The starting design was a nanobody of 117 residues, set against a largely helical surface of a COX assembly mitochondrial protein from jawed vertebrates.

Target sequence: MEPPPGTAEEPELRHVEKDVLIPKIMREKARELCSDKVQAFTKCCQESGFLMIVKCQQENAALKECLTTYYNDPAFYEECKIEYLKEREEFRATGIPAKQRQQKLPTSM

Starting nanobody: EVQLVESGGGLVQPGGSLRLSCAASGGTISDSNMGWFRQAPGKEREFVAAILVSYEVTAYADSVKGRFTISADNSKNTAYLQMNSLKPEDTAVYYCAKKDSYGNEDWGQGTLVTVSS

This is the structural model for those sequences.
């Protein structure tokens, strides 16, 4: 009697992984990739004072466009998913949570 | 019509903390930038902090970085400014501002923060 071969599924990501954890990595990475626009917006806010909202429209629009481009990019999602999976595998192997200080993580993540 | 109501100001000792609230009505904050500004007596109004709410990107004036934290709660339609390690030079009227995706700007009436012994 031979066990049936030939069905393998890649594990599905949990809803929290797809809807919370990977998007959190995406936001963090997009801020880094758009860091010149974050800095330009910040500098404009600091320099404009009372007129910030009026004067910083271009910087605001450029930042939002940069971030939205990455948020809507399926290839970027896949890169962040791969990074999440690496972090998950490192945690499973070592017990040490990624990018974390003074926190405890559930072992069943 | 959008209205912004600041609250949480008051008298506090140096080193103390306050949390300011900016409750919005007549429009949602989720598609907006929210900001805090302050004006001390005899000075021009200056930028304190901003948040691009849906993107969770924040910006701070150098004088408050590390001490103040801007945040937003979409379910309460409210922006917050947590002010820690307060100093006498933080004394000012604090104003909340909102800019939506259509470019409309709205301002609150201000809440007074006094840091003094």
């Amino acid at each position: 009697m031979e066990p049936p071969p030939g069905t393998a599924e890649e594990p599905e990501l949990r809803h929290v992984e797809k809807d919370v954890l990977i998007p959190k990595i995406m936001r963090e990475k997009a801020r880094e990739l758009c860091s010149d626009k974050v800095q330009a917006f910040t500098k404009c806010c600091q320099e404009s004072g009372f007129l910030m909202i009026v004067k910083c429209q271009q910087e605001n629009a450029a930042l939002k466009e940069c971030l939205t481009t990455y948020y809507n990019d399926p290839a970027f999602y896949e890169e962040c998913k791969i990074e999440y999976l690496k972090e998950r595998e490192e945690f499973r192997a070592t017990g040490i949570p990624a990018k974390q200080r003074q926190q405890k993580l559930p072992t069943s993540m | 019509e959008v209205q912004l109501v600041e609250s949480g100001g008051g008298l506090v000792q140096p080193g103390g903390s306050l949390r300011l609230s900016c409750a919005a009505s007549g429009g949602t904050i989720s598609d907006s930038n929210m900001g805090w500004f302050r004006q001390a007596p005899g000075k021009e109004r200056e930028f304190v902090a901003a948040i691009l709410v849906s993107y969770e990107v924040t910006a701070y004036a150098d004088s408050v970085k590390g001490r103040f934290t801007i945040s937003a709660d979409n379910s309460k339609n409210t922006a917050y400014l947590q002010m820690n390690s307060l100093k006498p030079e933080d004394t000012a009227v604090y104003y909340c501002a909102k800019k939506d995706s259509y470019g409309n700007e709205d301002w609150g009436q201000g809440t007074l923060v006094t840091v003094s012994s």

Residues are numbered sequentially along each chain, without an antibody scheme. Of the nanobody's binding loops, CDR1 hydrogen-bonded to the target's Asn60 and Lys64, CDR2 lay across helical residues including Phe41, Leu63 and Leu67, and CDR3 met Ile53 and Gln57. The framework covered the target's loop at Gly49 and Phe50 and the nearby Met52. All structures and outcomes here were computed from a predicted interface, and none was measured.

Trial 1 put glutamate in place of Tyr55 in CDR2, and predicted binding was weaker. The tyrosine had rested against the target's Lys64, Leu67 and Tyr71 and hydrogen-bonded to Thr68. The variant could not be placed reliably, but a carboxylate would plausibly be a poor match for this partly hydrophobic patch.

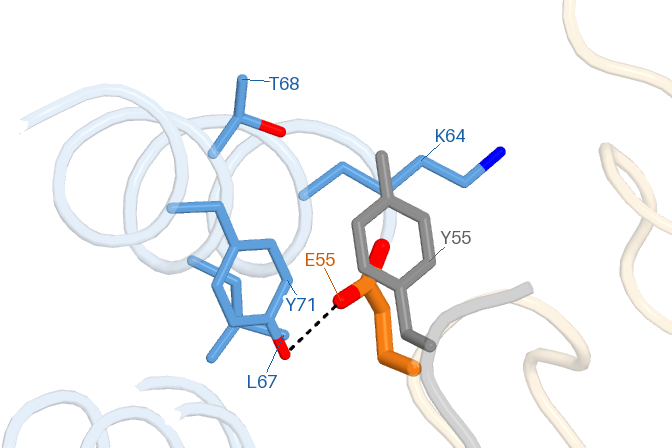
Glutamate (orange) in place of Tyr55 (gray), with the target's Lys64, Leu67, Thr68 and Tyr71 in blue. These views use one predicted model apiece and draw its polar contacts as dashes; the text follows the consensus of the predictions, so the two can differ.

In trial 2, alanine in place of Tyr55 was also disfavored by the calculation relative to the starting design. Again no dependable binding geometry emerged. Since alanine carries no charge, the result suggested that losing the large aromatic side chain was costly in itself.

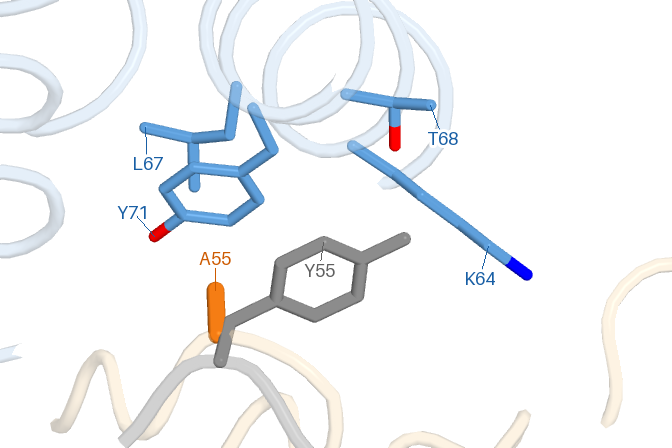
Alanine in place of Tyr55, beside the target's Lys64, Leu67, Thr68 and Tyr71.

Trial 3 introduced glycine in place of Asn33 in CDR1, and computed binding went down. Asparagine had hydrogen-bonded to the target's Asn60 and Lys64. Glycine has no side chain to offer such partners and also loosens the backbone, though the variant's placement was too uncertain to show which mattered.

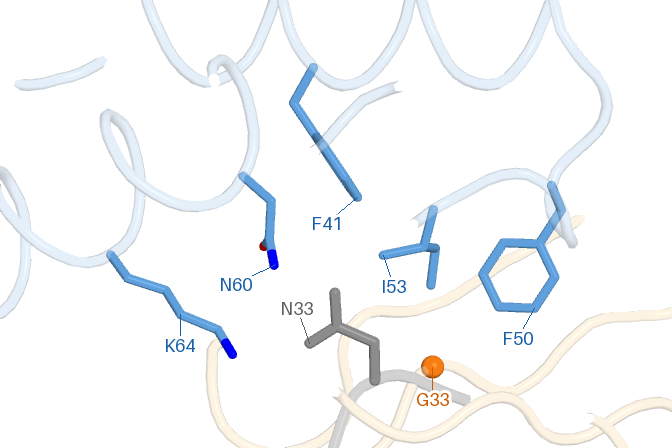
Glycine in place of Asn33, with target residues including Phe41, Asn60 and Lys64.

Histidine in place of Lys99 in CDR3, trial 4, was predicted to boost binding greatly. Lysine had lain against the target's Ile53 and Gln57 and hydrogen-bonded to the Ile53 backbone, whereas histidine kept only the packing against Ile53. The contacts alone did not explain the gain, but a compact, mostly neutral ring may have suited that hydrophobic neighbor better than a flexible, charged chain. This became the best design so far.

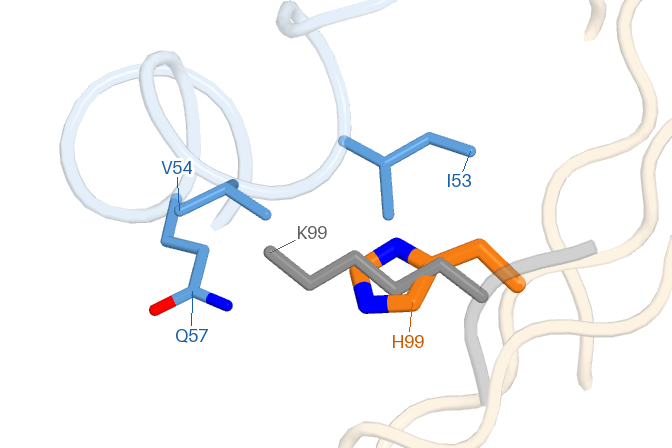
Histidine in place of Lys99, near the target's Ile53, Val54 and Gln57.

Trial 5 combined threonine in place of Asn33 with glutamate in place of His99, and predicted binding was much weaker. Threonine kept the hydrogen bond to the target's Asn60 but lost that to Lys64. Glutamate still touched the target's Ile53 and added hydrogen bonds to Gln57 and Asn60. These may not have repaid the cost of stripping water from a charge, although neither substitution could be blamed separately.

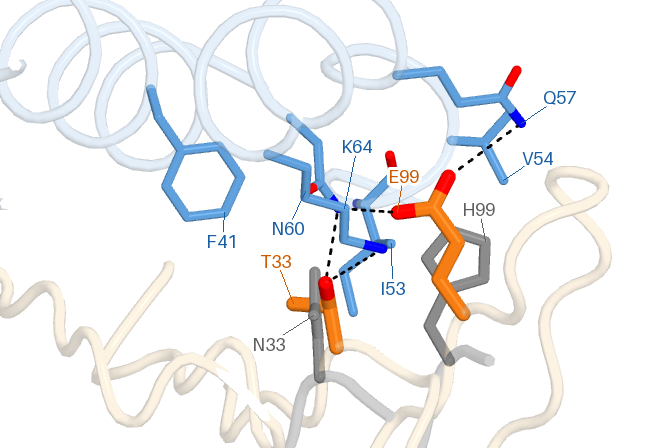
Threonine in place of Asn33 and glutamate in place of His99, with the target's Ile53, Gln57, Asn60 and Lys64.

In trial 6, glutamine in place of Asn33 and threonine in place of Leu52 in CDR2 were together predicted to destabilize the complex severely. Leucine had nestled against the target's Phe41, Leu63 and Lys64. Threonine offers less hydrophobic surface, and glutamine holds its amide farther out than asparagine. Either could have spoiled the fit, and there was no trustworthy structure to decide between them.

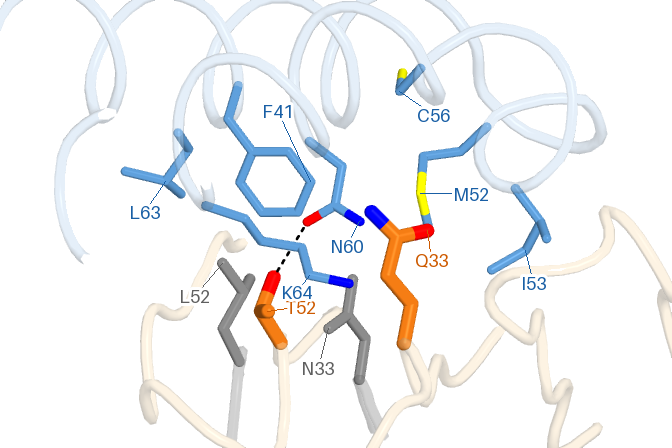
Glutamine in place of Asn33 and threonine in place of Leu52, near the target's Phe41, Asn60, Leu63 and Lys64.

Trial 7 tested tyrosine in place of Asn33 alone, and computed binding fell steeply. The ring packed against the target's Phe41, Met52 and Asn60, but the asparagine's hydrogen bonds disappeared. The binder's Leu52 and Glu56 also lost contact with the target's Phe41 and Arg27, respectively. The larger side chain seemed to gain its contacts at the expense of CDR2.

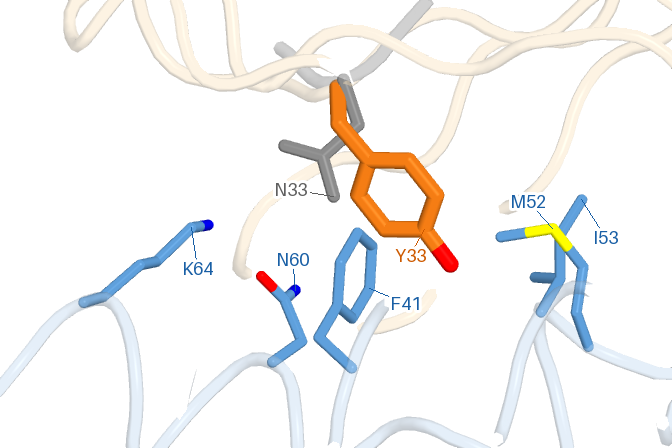
Tyrosine in place of Asn33, with the target's Phe41, Met52, Asn60 and Lys64.

Phenylalanine in place of Ala59 in CDR2, trial 8, was predicted to diminish binding. Alanine had sat against the target's Phe41 and Thr42, while the ring reached Val38, Phe41 and Leu63. Meanwhile the binder's Val57 left the target's Val38, and framework residues Tyr60 and Asp62 lost their hydrogen bonds to the target's Gln46. A small residue probably let this stretch lie closer to the helix.

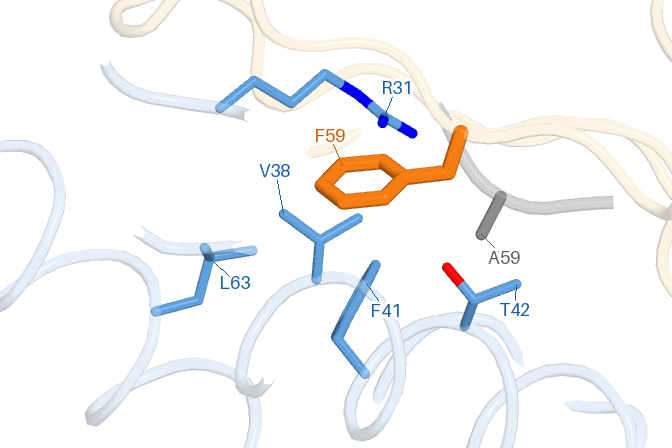
Phenylalanine in place of Ala59, among the target's Val38, Phe41, Thr42 and Leu63.

Trial 9, glycine in place of Ser54 in CDR2, was disfavored by the calculation. Serine had only grazed the target's Arg27, and glycine made no lasting contact. So small a difference explained little, though extra loop flexibility was one possible cause.

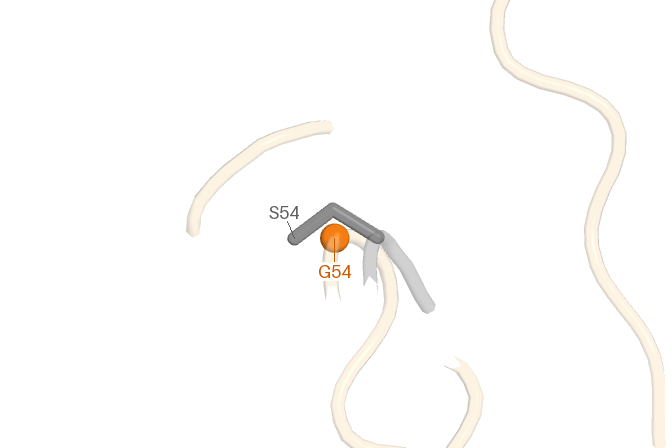
Glycine in place of Ser54, with no target residue close enough to draw.

With arginine in place of Leu52 in trial 10, predicted binding was far weaker. Leucine's packing against the target's Phe41, Leu63 and Lys64 gave way to a poorly defined complex. A long, positive side chain was presumably unwelcome among hydrophobic residues and beside a lysine.

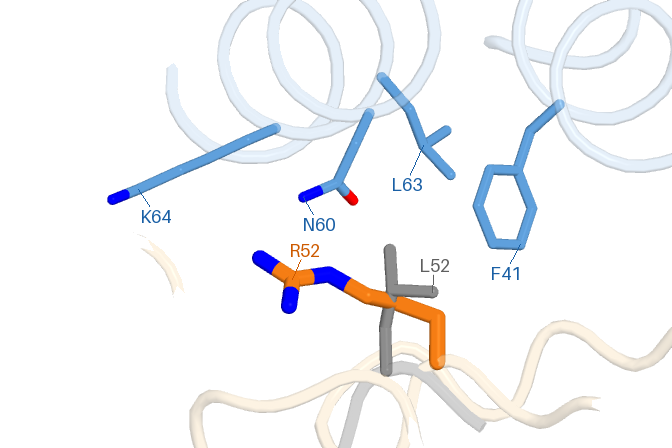
Arginine in place of Leu52, with the target's Phe41, Asn60, Leu63 and Lys64.

Trial 11 paired arginine in place of Asn33 with glutamine in place of Leu52, and the calculation strongly disfavored the pair. A small hydrogen-bonding partner for the target's Asn60 had become bulky and charged, and a hydrophobic partner for its Leu63 had become polar. The nanobody found no reliable position, and each substitution's share remained unknown.

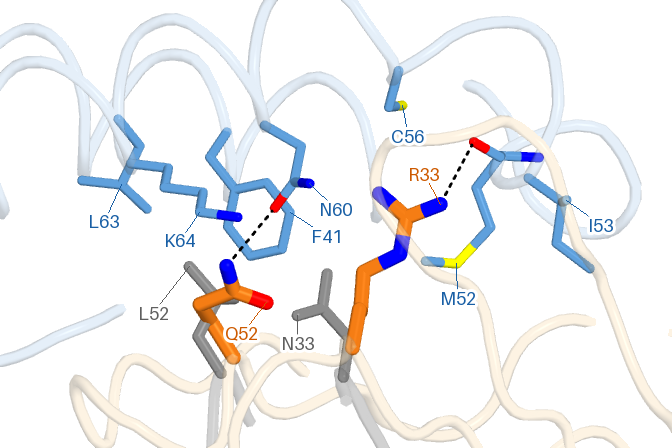
Arginine in place of Asn33 and glutamine in place of Leu52, near the target's Phe41, Asn60, Leu63 and Lys64.

In trial 12, tyrosine in place of His99 was predicted to stabilize the complex. Tyrosine kept the contact with the target's Ile53 and extended it to Met52, so the larger ring probably covered this hydrophobic patch more fully. The gain came even though the binder's Asn33 lost its hydrogen bond to the target's Lys64. The Tyr99 variant became the best design so far.

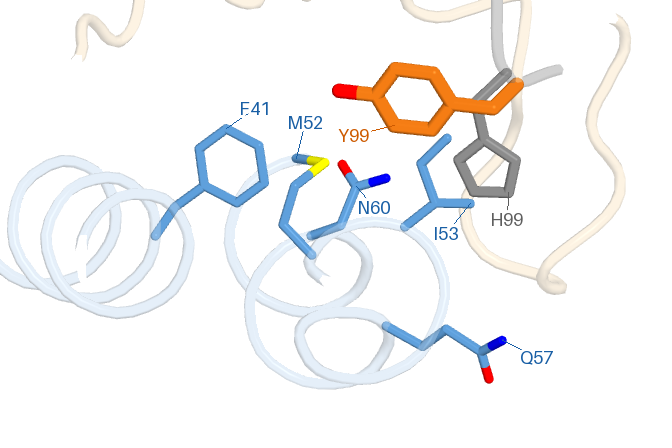
Tyrosine in place of His99, with target residues including Met52, Ile53 and Gln57.

Trial 13 put threonine in place of Asp31 in CDR1 and left computed binding about the same. Aspartate had only brushed the target's Lys64, and threonine had no consistent partner, suggesting that this side chain contributed little. Asp31 was retained.

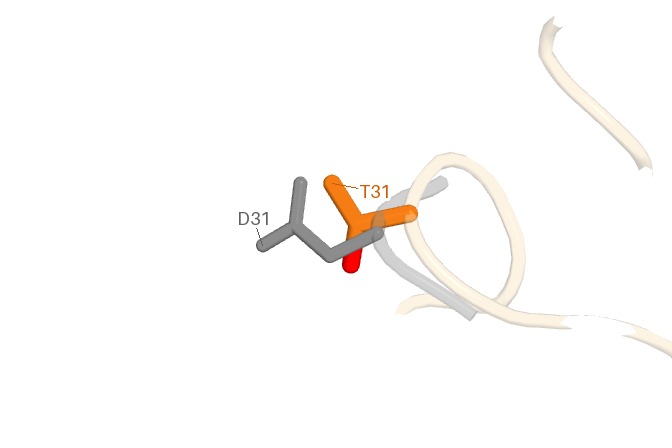
Threonine in place of Asp31, with no target residue near enough to show.

With tryptophan in place of Leu52 in trial 14, computed binding went down. In the best design so far, leucine touched the target's Phe41 and Leu63, whereas tryptophan lay against the more polar Asn60 and Lys64. The indole was perhaps too large for leucine's hydrophobic niche. An added contact between framework Trp107 and the target's Phe50 did not compensate.

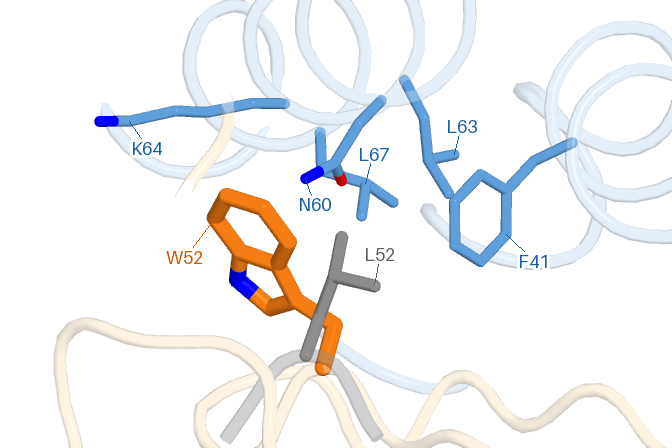
Tryptophan in place of Leu52, among the target's Phe41, Asn60, Leu63 and Lys64.

Arginine in place of Tyr55, trial 15, was predicted to diminish binding sharply. At this stage the tyrosine packed against the target's Leu67 and hydrogen-bonded to Thr68. The variant's own contacts could not be established, but together with glutamate and alanine, arginine pointed to a need for a ring that neither charge could meet.

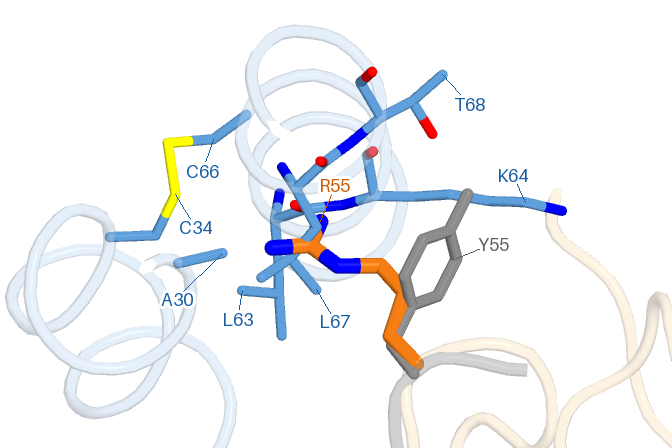
Arginine in place of Tyr55, laid onto the earlier design's pose, near the target's Lys64, Leu67 and Thr68.

Trial 16 brought phenylalanine in place of Tyr55 together with tyrosine in place of Asp100 in CDR3, and predicted binding was stronger. Phenylalanine gave up the hydrogen bond to the target's Thr68, but packed against Arg27, Leu67, Thr68 and Tyr71 and made a backbone hydrogen bond to Arg31. Tyr100, like the aspartate before it, only skimmed the target's Asn60.

Elsewhere, the binder's Asp31 gained a backbone hydrogen bond to the target's Lys64, and its Val57 and Ala59 reached the target's Leu63 and Cys45, respectively. The binder's Arg45, Leu52 and Glu56 lost their respective contacts with the target's Phe50, Phe41 and Arg27. Although contacts changed more at position 55 than at 100, neither substitution was tested alone, so the credit belonged to the pair. Both were carried into the best design so far.

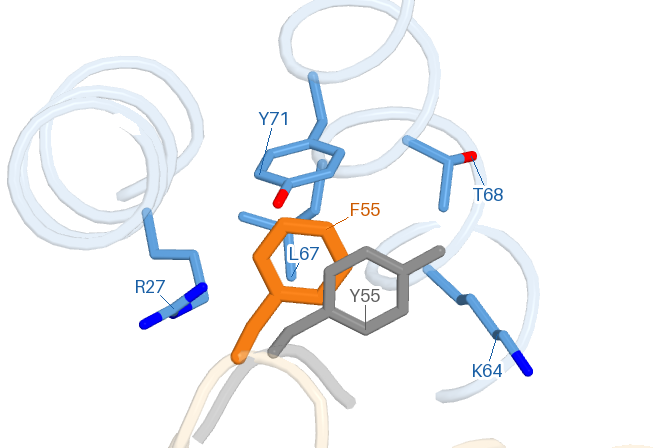
Phenylalanine in place of Tyr55, with the target's Arg27, Leu67, Thr68 and Tyr71.

In trial 17, asparagine in place of Ser54 and serine in place of Gly103 in CDR3 were predicted to destabilize the complex greatly. Marginal contacts with the target's Arg27 and Gln57 vanished. The binder's Phe55 also lost its hold on the target's Arg27 and Arg31, and the binder's Asp31 its bond to the target's Lys64, although binder residues Asn33, Arg45 and Leu52 regained earlier contacts. One or both substitutions may have acted indirectly through loop shape.

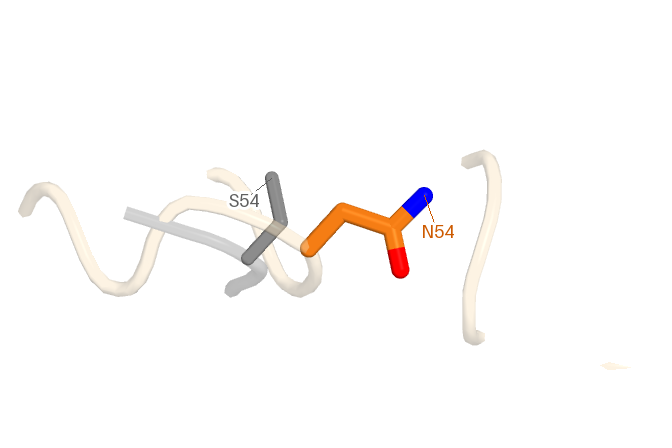
Asparagine in place of Ser54, with no target residue within drawing distance.

Trial 18, tyrosine in place of Ser54, left predicted binding essentially unchanged. The ring went beyond serine's light touch, packing against the target's Arg27 and Tyr71 and hydrogen-bonding to the latter. However, the binder's Asp31 lost its backbone bond to the target's Lys64. Gains and losses may have canceled, and Ser54 stayed.

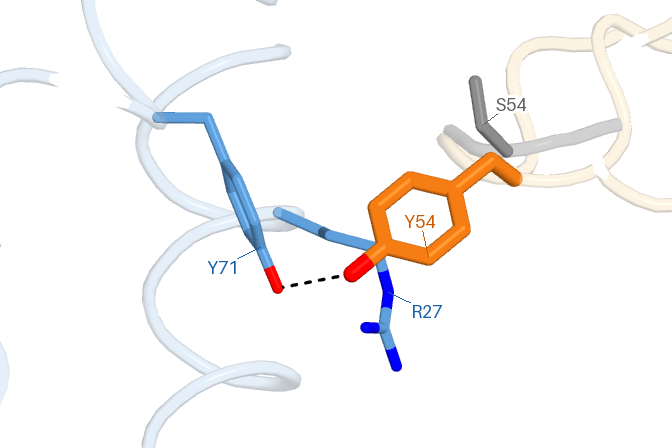
Tyrosine in place of Ser54, beside the target's Arg27 and Tyr71.

Trial 19 combined asparagine in place of Phe55 with histidine in place of Thr58, both in CDR2, and computed binding dropped a long way. Threonine had scarcely met the target's Thr42, while phenylalanine had covered the patch around Leu67 and Tyr71. Loss of the ring fitted the earlier pattern, but the variant's geometry was unresolved and histidine could also have contributed.

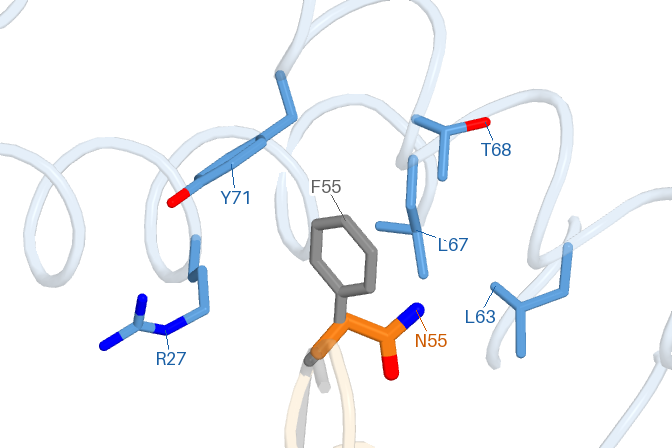
Asparagine in place of Phe55, laid onto the earlier design's pose, near the target's Arg27, Leu67, Thr68 and Tyr71.

The best design overall came from trial 16. It carried phenylalanine in place of Tyr55, tyrosine in place of Lys99 and tyrosine in place of Asp100. Its interface was modelled with confidence, and its predicted binding was far stronger than that of the starting design.

Final nanobody: EVQLVESGGGLVQPGGSLRLSCAASGGTISDSNMGWFRQAPGKEREFVAAILVSFEVTAYADSVKGRFTISADNSKNTAYLQMNSLKPEDTAVYYCAKYYSYGNEDWGQGTLVTVSS

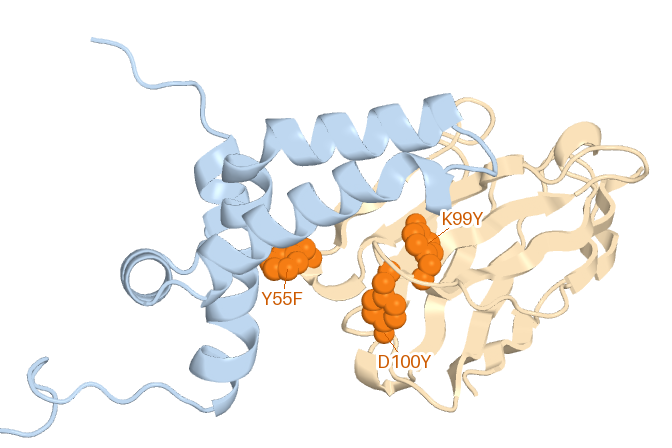
The whole final complex, with the target pale blue, the binder pale orange and the side chains that differ from the start as orange spheres.

For this target, the predictions favored uncharged rings over its hydrophobic patches. At binder position 99, facing the target's Met52 and Ile53, tyrosine was preferred to histidine, and histidine strongly to lysine. At position 55, facing the target's Leu67 and Tyr71, they favored an aromatic residue, with phenylalanine doing best in the company of the binder's Tyr100. Elsewhere they favored keeping modest side chains: the binder's Leu52 for hydrophobic packing on the target's Leu63, Asn33 for hydrogen bonding to the target's Asn60, and Ala59 for a close approach to the target's Thr42. Framework residues Phe37, Phe47 and Trp107 completed the interface but were never varied.

The calculations disfavored charge or loss of the ring at binder position 55, arginine at 52, extra bulk at 33, 52 or 59, and glycine at 33 or 54. New contacts alone were not enough to boost predicted binding, since a side chain that gained them often cost its neighbors theirs.